Sixteen substitutions in a minibinder against a MarR family regulator

The starting design is a 74-residue minibinder with three helices. It lays the second and third against its target, a MarR family transcriptional regulator from Rhodobacterales.

Target sequence: MNEGDTFRPDQDRPGVEAAPDTDGAVSLHELENSLGFLLRISQVRAYERFYAAFDEIGLRPGEFSVMWVILRNPGVRQGLLAETLGIKPAQMTKMIRRLEVQDRIRRIIPDDDRRSVRLYLTEGGEAFVRDHRDAFFGHDDYHNHGLSEAECRQLAHLLRRYSGVGRRDVD

Starting design: SQEEKNAKQVEELKRLVEEAKKYPEAIEELKRELDKVFDDDNITDEQLALVDEGIAVIQEYAKRKREEERRRRQ

Here is the predicted structure of the unmutated complex.
Amino acid sequence: MNEGDTFRPDQDRPGVEAAPDTDGAVSLHELENSLGFLLRISQVRAYERFYAAFDEIGLRPGEFSVMWVILRNPGVRQGLLAETLGIKPAQMTKMIRRLEVQDRIRRIIPDDDRRSVRLYLTEGGEAFVRDHRDAFFGHDDYHNHGLSEAECRQLAHLLRRYSGVGRRDVD
Amino acid sequence: SQEEKNAKQVEELKRLVEEAKKYPEAIEELKRELDKVFDDDNITDEQLALVDEGIAVIQEYAKRKREEERRRRQ
Repeated sequence: MNEGDTFRPDQDRPGVEAAPDTDGAVSLHELENSLGFLLRISQVRAYERFYAAFDEIGLRPGEFSVMWVILRNPGVRQGLLAETLGIKPAQMTKMIRRLEVQDRIRRIIPDDDRRSVRLYLTEGGEAFVRDHRDAFFGHDDYHNHGLSEAECRQLAHLLRRYSGVGRRDVD
Repeated sequence: SQEEKNAKQVEELKRLVEEAKKYPEAIEELKRELDKVFDDDNITDEQLALVDEGIAVIQEYAKRKREEERRRRQ
């Protein structure tokens, strides 16, 4: 377990020309290479870009992804959707109700399985996704992080392998 | 306190749900008040029940508007 900043009494200070007091700058040392840290800080930066692009239209994080998956998988069960997107059940419950208030989705409970909630977009939800998909998928474009287009493709490829997203359950 | 805030919110939701059943102009105020509930990390069972009542009212209104538009077009 690498906390990155675990102090060891006899080796934490370099002691050279660099002052121990680095006012306005914090050295991360080995933490800069921690994949867990890099993913967490990258998520923070991605949320900043999301809010810059979408705060004015009242779109909350995760909502477009939820509607997108419902568009592509009409009738998806609410529980499976939450699991697939990594959203806690309680948070999914709130997100679904908020989207219903906005007339973007509807819940259907099948007569033959009343404990199964199925999700569909309304006409308004379909229009919303159509009208905002280019902005959503482009708001974190390579021009916004200082990476080339090829580097963004490489990063996405590596992140899919790292996360297992899209991996079939076969060897 | 959070209990006082929740109790006021529950009373406001109860009023708005009943008003929206009678007066379509209350629908947008109901939506705004429901949105405040969604900002909290935790929703009580009482708040959730009112949210579901509010959704039902909103959906019924939307259904009636679509039927009225269809009839106007013959």

All structures and binding effects described here are computed, and none is measured.

The site centres on a target helix carrying Lys94, Arg97, Arg98, Glu100 and Val101. The binder covers this helix with Lys31, Leu34 and Phe38 from its second helix, Ile43 from the following loop, and Leu48, Val51 and Ile55 from its third helix. Acidic residues surround the patch: binder Asp35 pairs with target Arg60 and Arg98, Asp39 with target Arg60, and Asp52 with target Arg97 and Arg107. The backbone of binder Asp40 and Asp41 hydrogen bonds to target Lys94.

Round 1 tries Phe38Tyr, and predicted binding is much weaker than for the starting design. The phenylalanine rests against target Arg97, Arg98 and Val101, whereas the tyrosine variant has no reliable placement on the target. Only a hydroxyl is added, so the spot may lack room for it or a partner for its hydrogen bonds. The starting design remains the current lead.

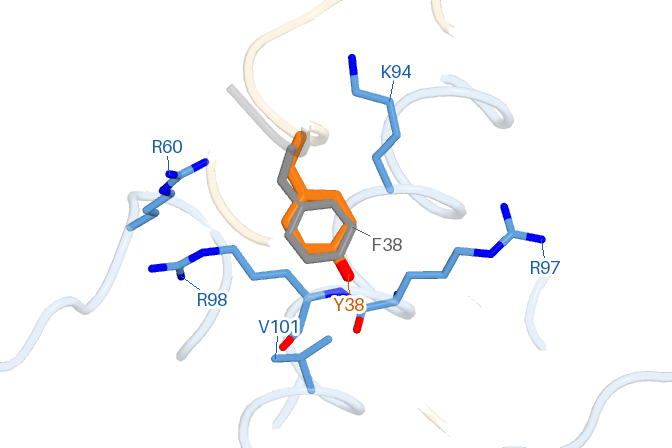
Phe38Tyr, with the old side chain in gray, the new one in orange, and target Arg60, Lys94, Arg97, Arg98 and Val101 in blue. Only one of the repeated predictions is pictured each time, with dashes for its possible hydrogen bonds; the text counts only contacts that most of the models share.

Round 2 tries Phe38Leu, which comes out ahead in the prediction and becomes the current lead. Leucine keeps the packing against target Arg97 and Arg98 and exchanges Val101 for Lys94. Lysine and arginine have long hydrocarbon stems beneath their charged tips, and a compact aliphatic side chain may settle among them more easily than a rigid ring.

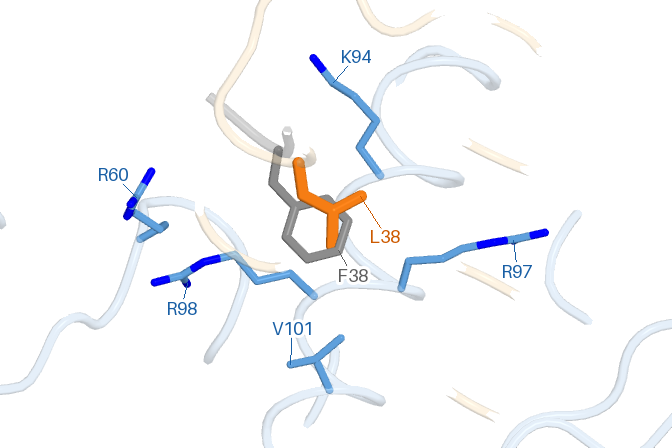
Phe38Leu beside target Arg60, Lys94, Arg97, Arg98 and Val101.

With Ile55Glu in round 3, the modelled interface deteriorates sharply. In the current lead, this third-helix isoleucine lies against target Arg97, Glu100 and Val101. The variant yields no trustworthy bound structure, plausibly because glutamate both removes hydrophobic packing and brings a negative charge close to the target's Glu100.

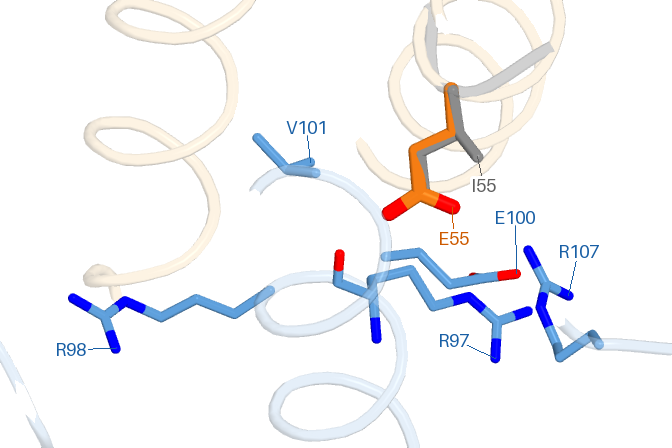
Ile55Glu laid onto the earlier design's pose, with target Arg97, Glu100 and Val101 among the residues shown.

Leu38Glu, in round 4, is predicted to be very harmful. Leucine's packing on target Lys94, Arg97 and Arg98 gives way to a complex too uncertain to interpret. An acid might seem a natural partner for these basic residues, but position 38 probably meets their stems, where a carboxylate would lose water without adequate compensation.

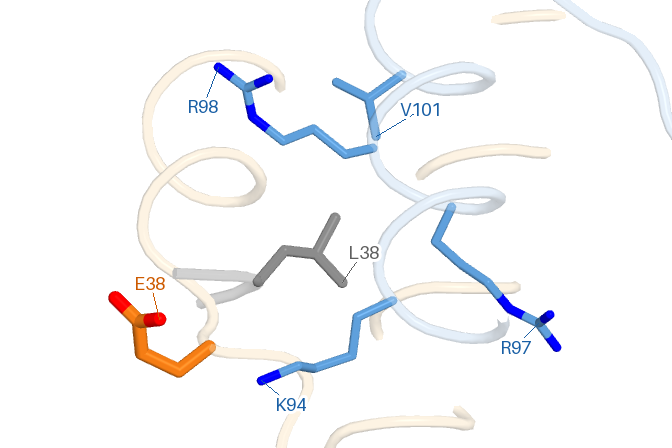
Leu38Glu overlaid on the earlier design's pose, beside target Lys94, Arg97, Arg98 and Val101.

Round 5 introduces Lys31Trp, and the variant comes out far behind in the prediction. The second-helix lysine leans on target Val101. Tryptophan does too, and adds a hydrogen bond to that residue's backbone. These contacts do not explain the loss, a reminder that an extra hydrogen bond need not improve a design.

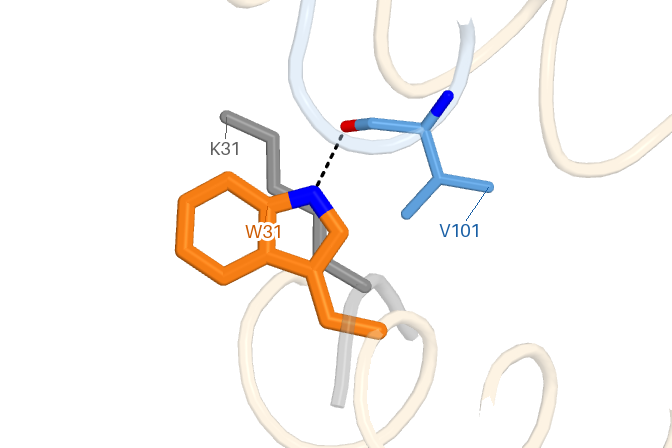
Lys31Trp next to target Val101.

In round 6, the substitution is Ile58Trp, and the modelled interaction gets weaker. The isoleucine, on the third helix, only grazes target Val101, while tryptophan reaches Asp103 in a target loop. A large ring against a charged residue may be a poor exchange, and the current lead keeps its isoleucine.

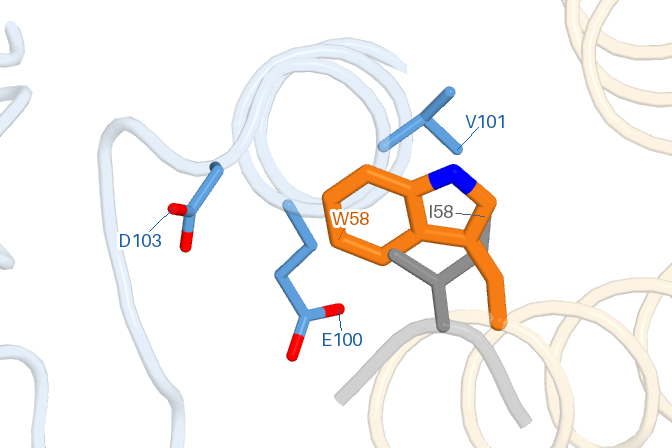
Ile58Trp with target Glu100, Val101 and Asp103.

Round 7 makes Leu38Pro, and predicted binding is far weaker. Where leucine lies across target Lys94, Arg97 and Arg98, proline leaves the binder without a dependable position. Proline lacks the backbone hydrogen that helices use for bonding and has little reach, so it may disturb the second helix as well as giving up the packing.

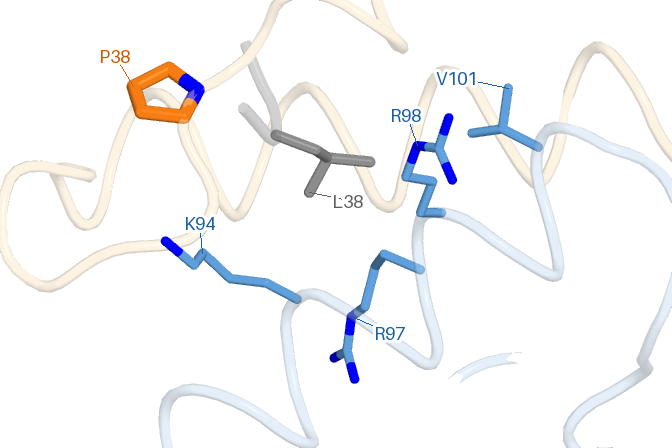
Leu38Pro placed on the earlier design's pose, with target Lys94, Arg97, Arg98 and Val101.

Asp39Leu, in round 8, is predicted to be harmless but brings no gain. A salt bridge to target Arg60 becomes packing against Arg60 and Arg98, and binder Ile43 loses contact with target Lys94. The new packing may roughly offset what is lost. The current lead retains Asp39.

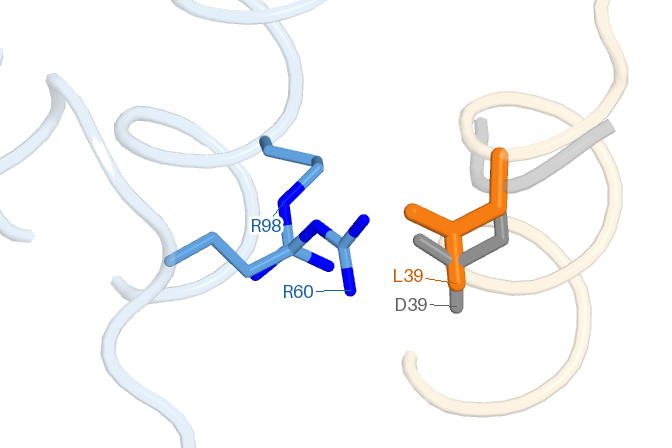
Asp39Leu beside target Arg60 and Arg98.

Round 9 tests Ile43Glu, and predicted binding stays about the same. This loop position switches from packing on target Lys94 to forming a salt bridge with it, and binder Asp41 gains one too. Binder Ile58 picks up target Val101 and binder Gln59 hydrogen bonds to the backbone of target Ile105, while binder Val51 leaves target Arg97. The rearrangement brings no net advantage and is not kept.

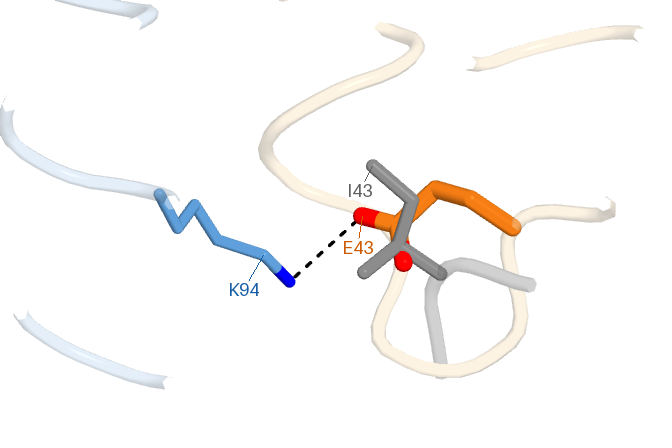
Ile43Glu next to target Lys94.

Round 10 brings Lys31Phe, which comes out behind in the prediction. The ring keeps lysine's contact with target Val101 and adds Gln102, but binder Leu38 loses its hold on target Lys94. Both aromatics tried at position 31 fare worse than lysine, suggesting that this edge of the interface prefers a flexible, polar side chain.

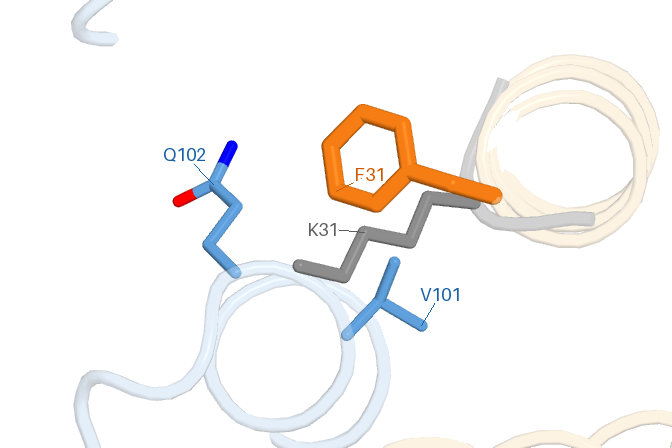
Lys31Phe with target Val101 and Gln102.

With Asp41Trp in round 11, the modelled interaction is essentially unchanged. Old and new residues alike only brush target Lys94, which may be why this loop position accepts so different a side chain. Elsewhere, binder Ile58, Gln59 and Ala62 gain contacts with target Val101, Ile105 and Asp103 respectively, and binder Ile43 loses target Lys94. The substitution is left out.

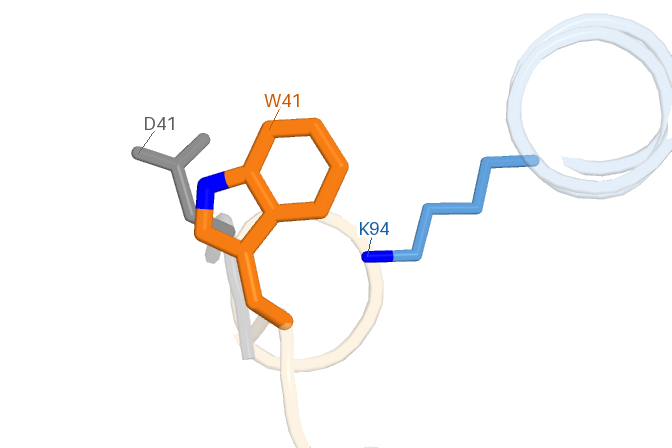
Asp41Trp near target Lys94.

Round 12 tries Val51Tyr, and the modelled interface deteriorates greatly. The third-helix valine sits against target Arg97, but with tyrosine no convincing bound arrangement emerges. The likely difficulty is size, since a space suited to valine may not admit a long aromatic side chain without pushing the helices apart.

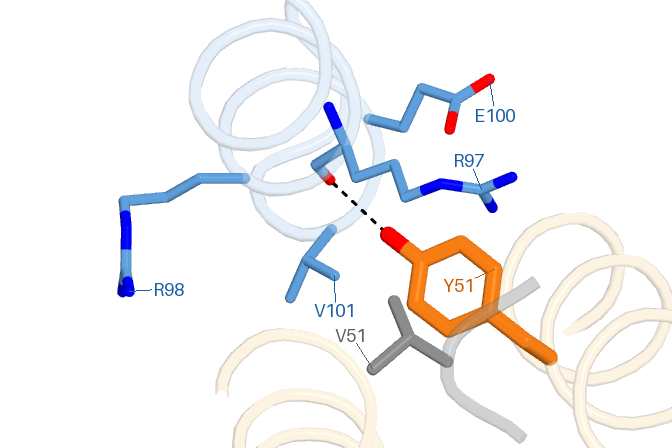
Val51Tyr with target Arg97, Arg98, Glu100 and Val101.

In round 13, the substitution is Asp35Glu, and predicted binding is stronger. The second-helix aspartate forms a salt bridge with target Arg98, whereas glutamate, longer by one carbon, makes only glancing contact with target Val101 and Gln102. Binder Ile43 also loses its packing on target Lys94, so the contacts offer no clear reason for the gain. The current lead is now Asp35Glu/Phe38Leu.

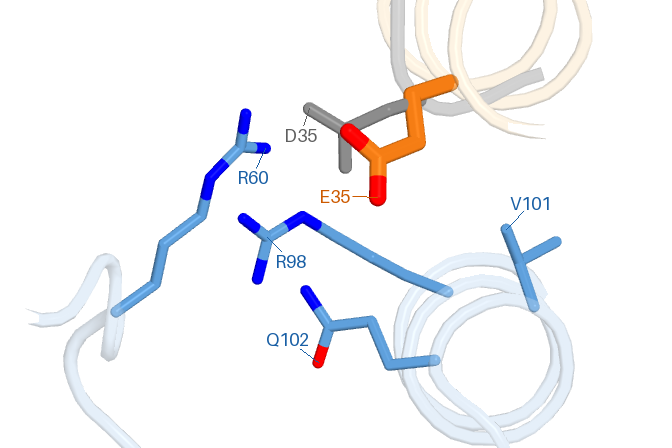
Asp35Glu among target Arg60, Arg98, Val101 and Gln102.

Round 14 tests Ala26Leu, which comes out level in the prediction and is not carried forward. Neither residue at this second-helix position touches the target consistently. Binder Leu48 gains packing on target Thr93, with no evident benefit.

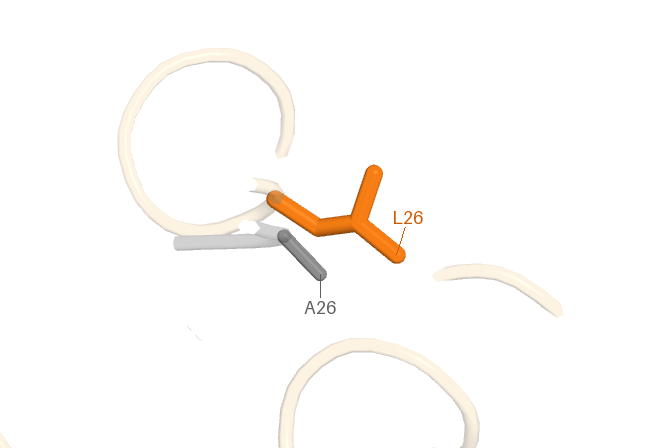
Ala26Leu, with no target residue close enough to draw.

Ala56Pro, in round 15, is predicted to be helpful and joins the current lead. Position 56 lies in the third helix and has no lasting contact with the target before or after. Proline often bends a helix and might alter how this one approaches the target, but that is conjecture, and the contacts leave the result unexplained.

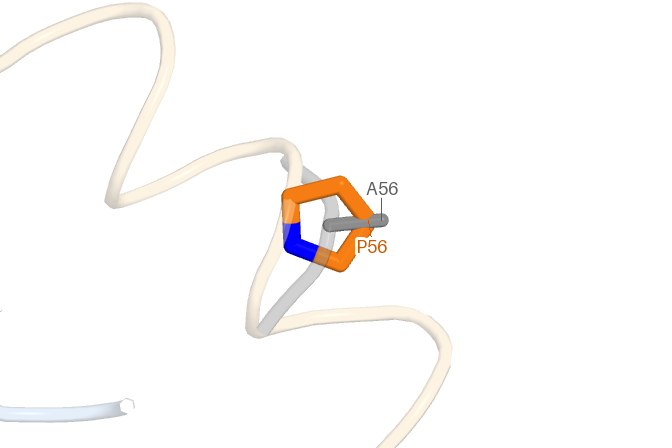
Ala56Pro, with no target residue near enough to appear.

Round 16 makes Val17Ile, and predicted binding hardly changes. The position belongs to the first helix, and neither side chain steadily engages the target. A conservative change away from the interface might well have little effect, and the current lead keeps valine.

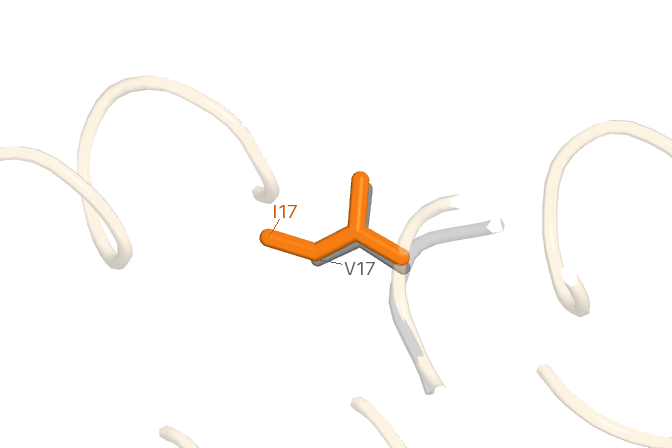
Val17Ile, with no target residue within drawing range.

The best design overall is Asp35Glu/Phe38Leu/Ala56Pro. Its predicted binding is much stronger than that of the starting design, and its interface is modelled with confidence.

Final design: SQEEKNAKQVEELKRLVEEAKKYPEAIEELKRELEKVLDDDNITDEQLALVDEGIPVIQEYAKRKREEERRRRQ

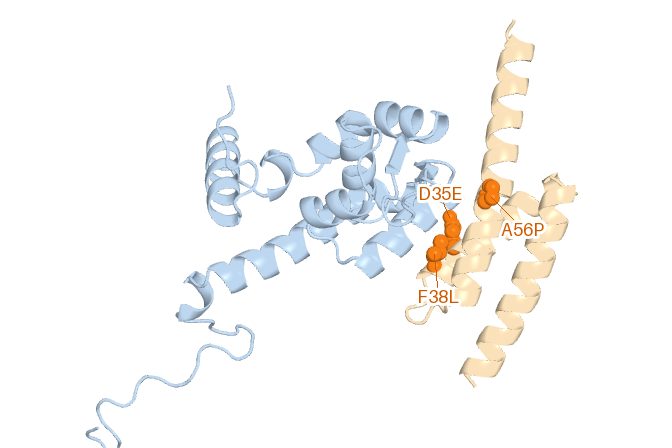
The whole final complex, with the target in pale blue, the binder in pale orange, and binder Glu35, Leu38 and Pro56 as orange spheres.

The predictions favor a binder that covers the target helix from Lys94 to Val101 with compact hydrophobic side chains. Binder Leu38, Val51 and Ile55 carry this patch and all meet target Arg97, while binder Leu34 and Ile58 rest on target Val101. Leucine is the best residue tried at position 38, ahead of phenylalanine and far ahead of tyrosine, glutamate and proline.

Around that centre, the favored design uses polar partners. Binder Asp52 pairs with target Arg97 and Arg107, and binder Asp39 with target Arg60, although leucine serves about equally there. Glutamate is preferred to aspartate at position 35 and hydrogen bonds to target Gln102 in the final model. The third helix, with proline favored at 56, extends the interface: binder Gln59 bonds to the target backbone at Glu100 and Ile105, binder Arg66 pairs with target Asp103 and Glu123, and binder Arg70 also reaches Glu123. No round tests those outer binder residues individually.

The predictions argue against acids at binder positions 38 and 55, however basic the target looks, and against the bulky rings tried at 31, 51 and 58. The loop tolerates the changes tried at 41 and 43. What they favor is a snug aliphatic centre, with complementary charges kept to its rim.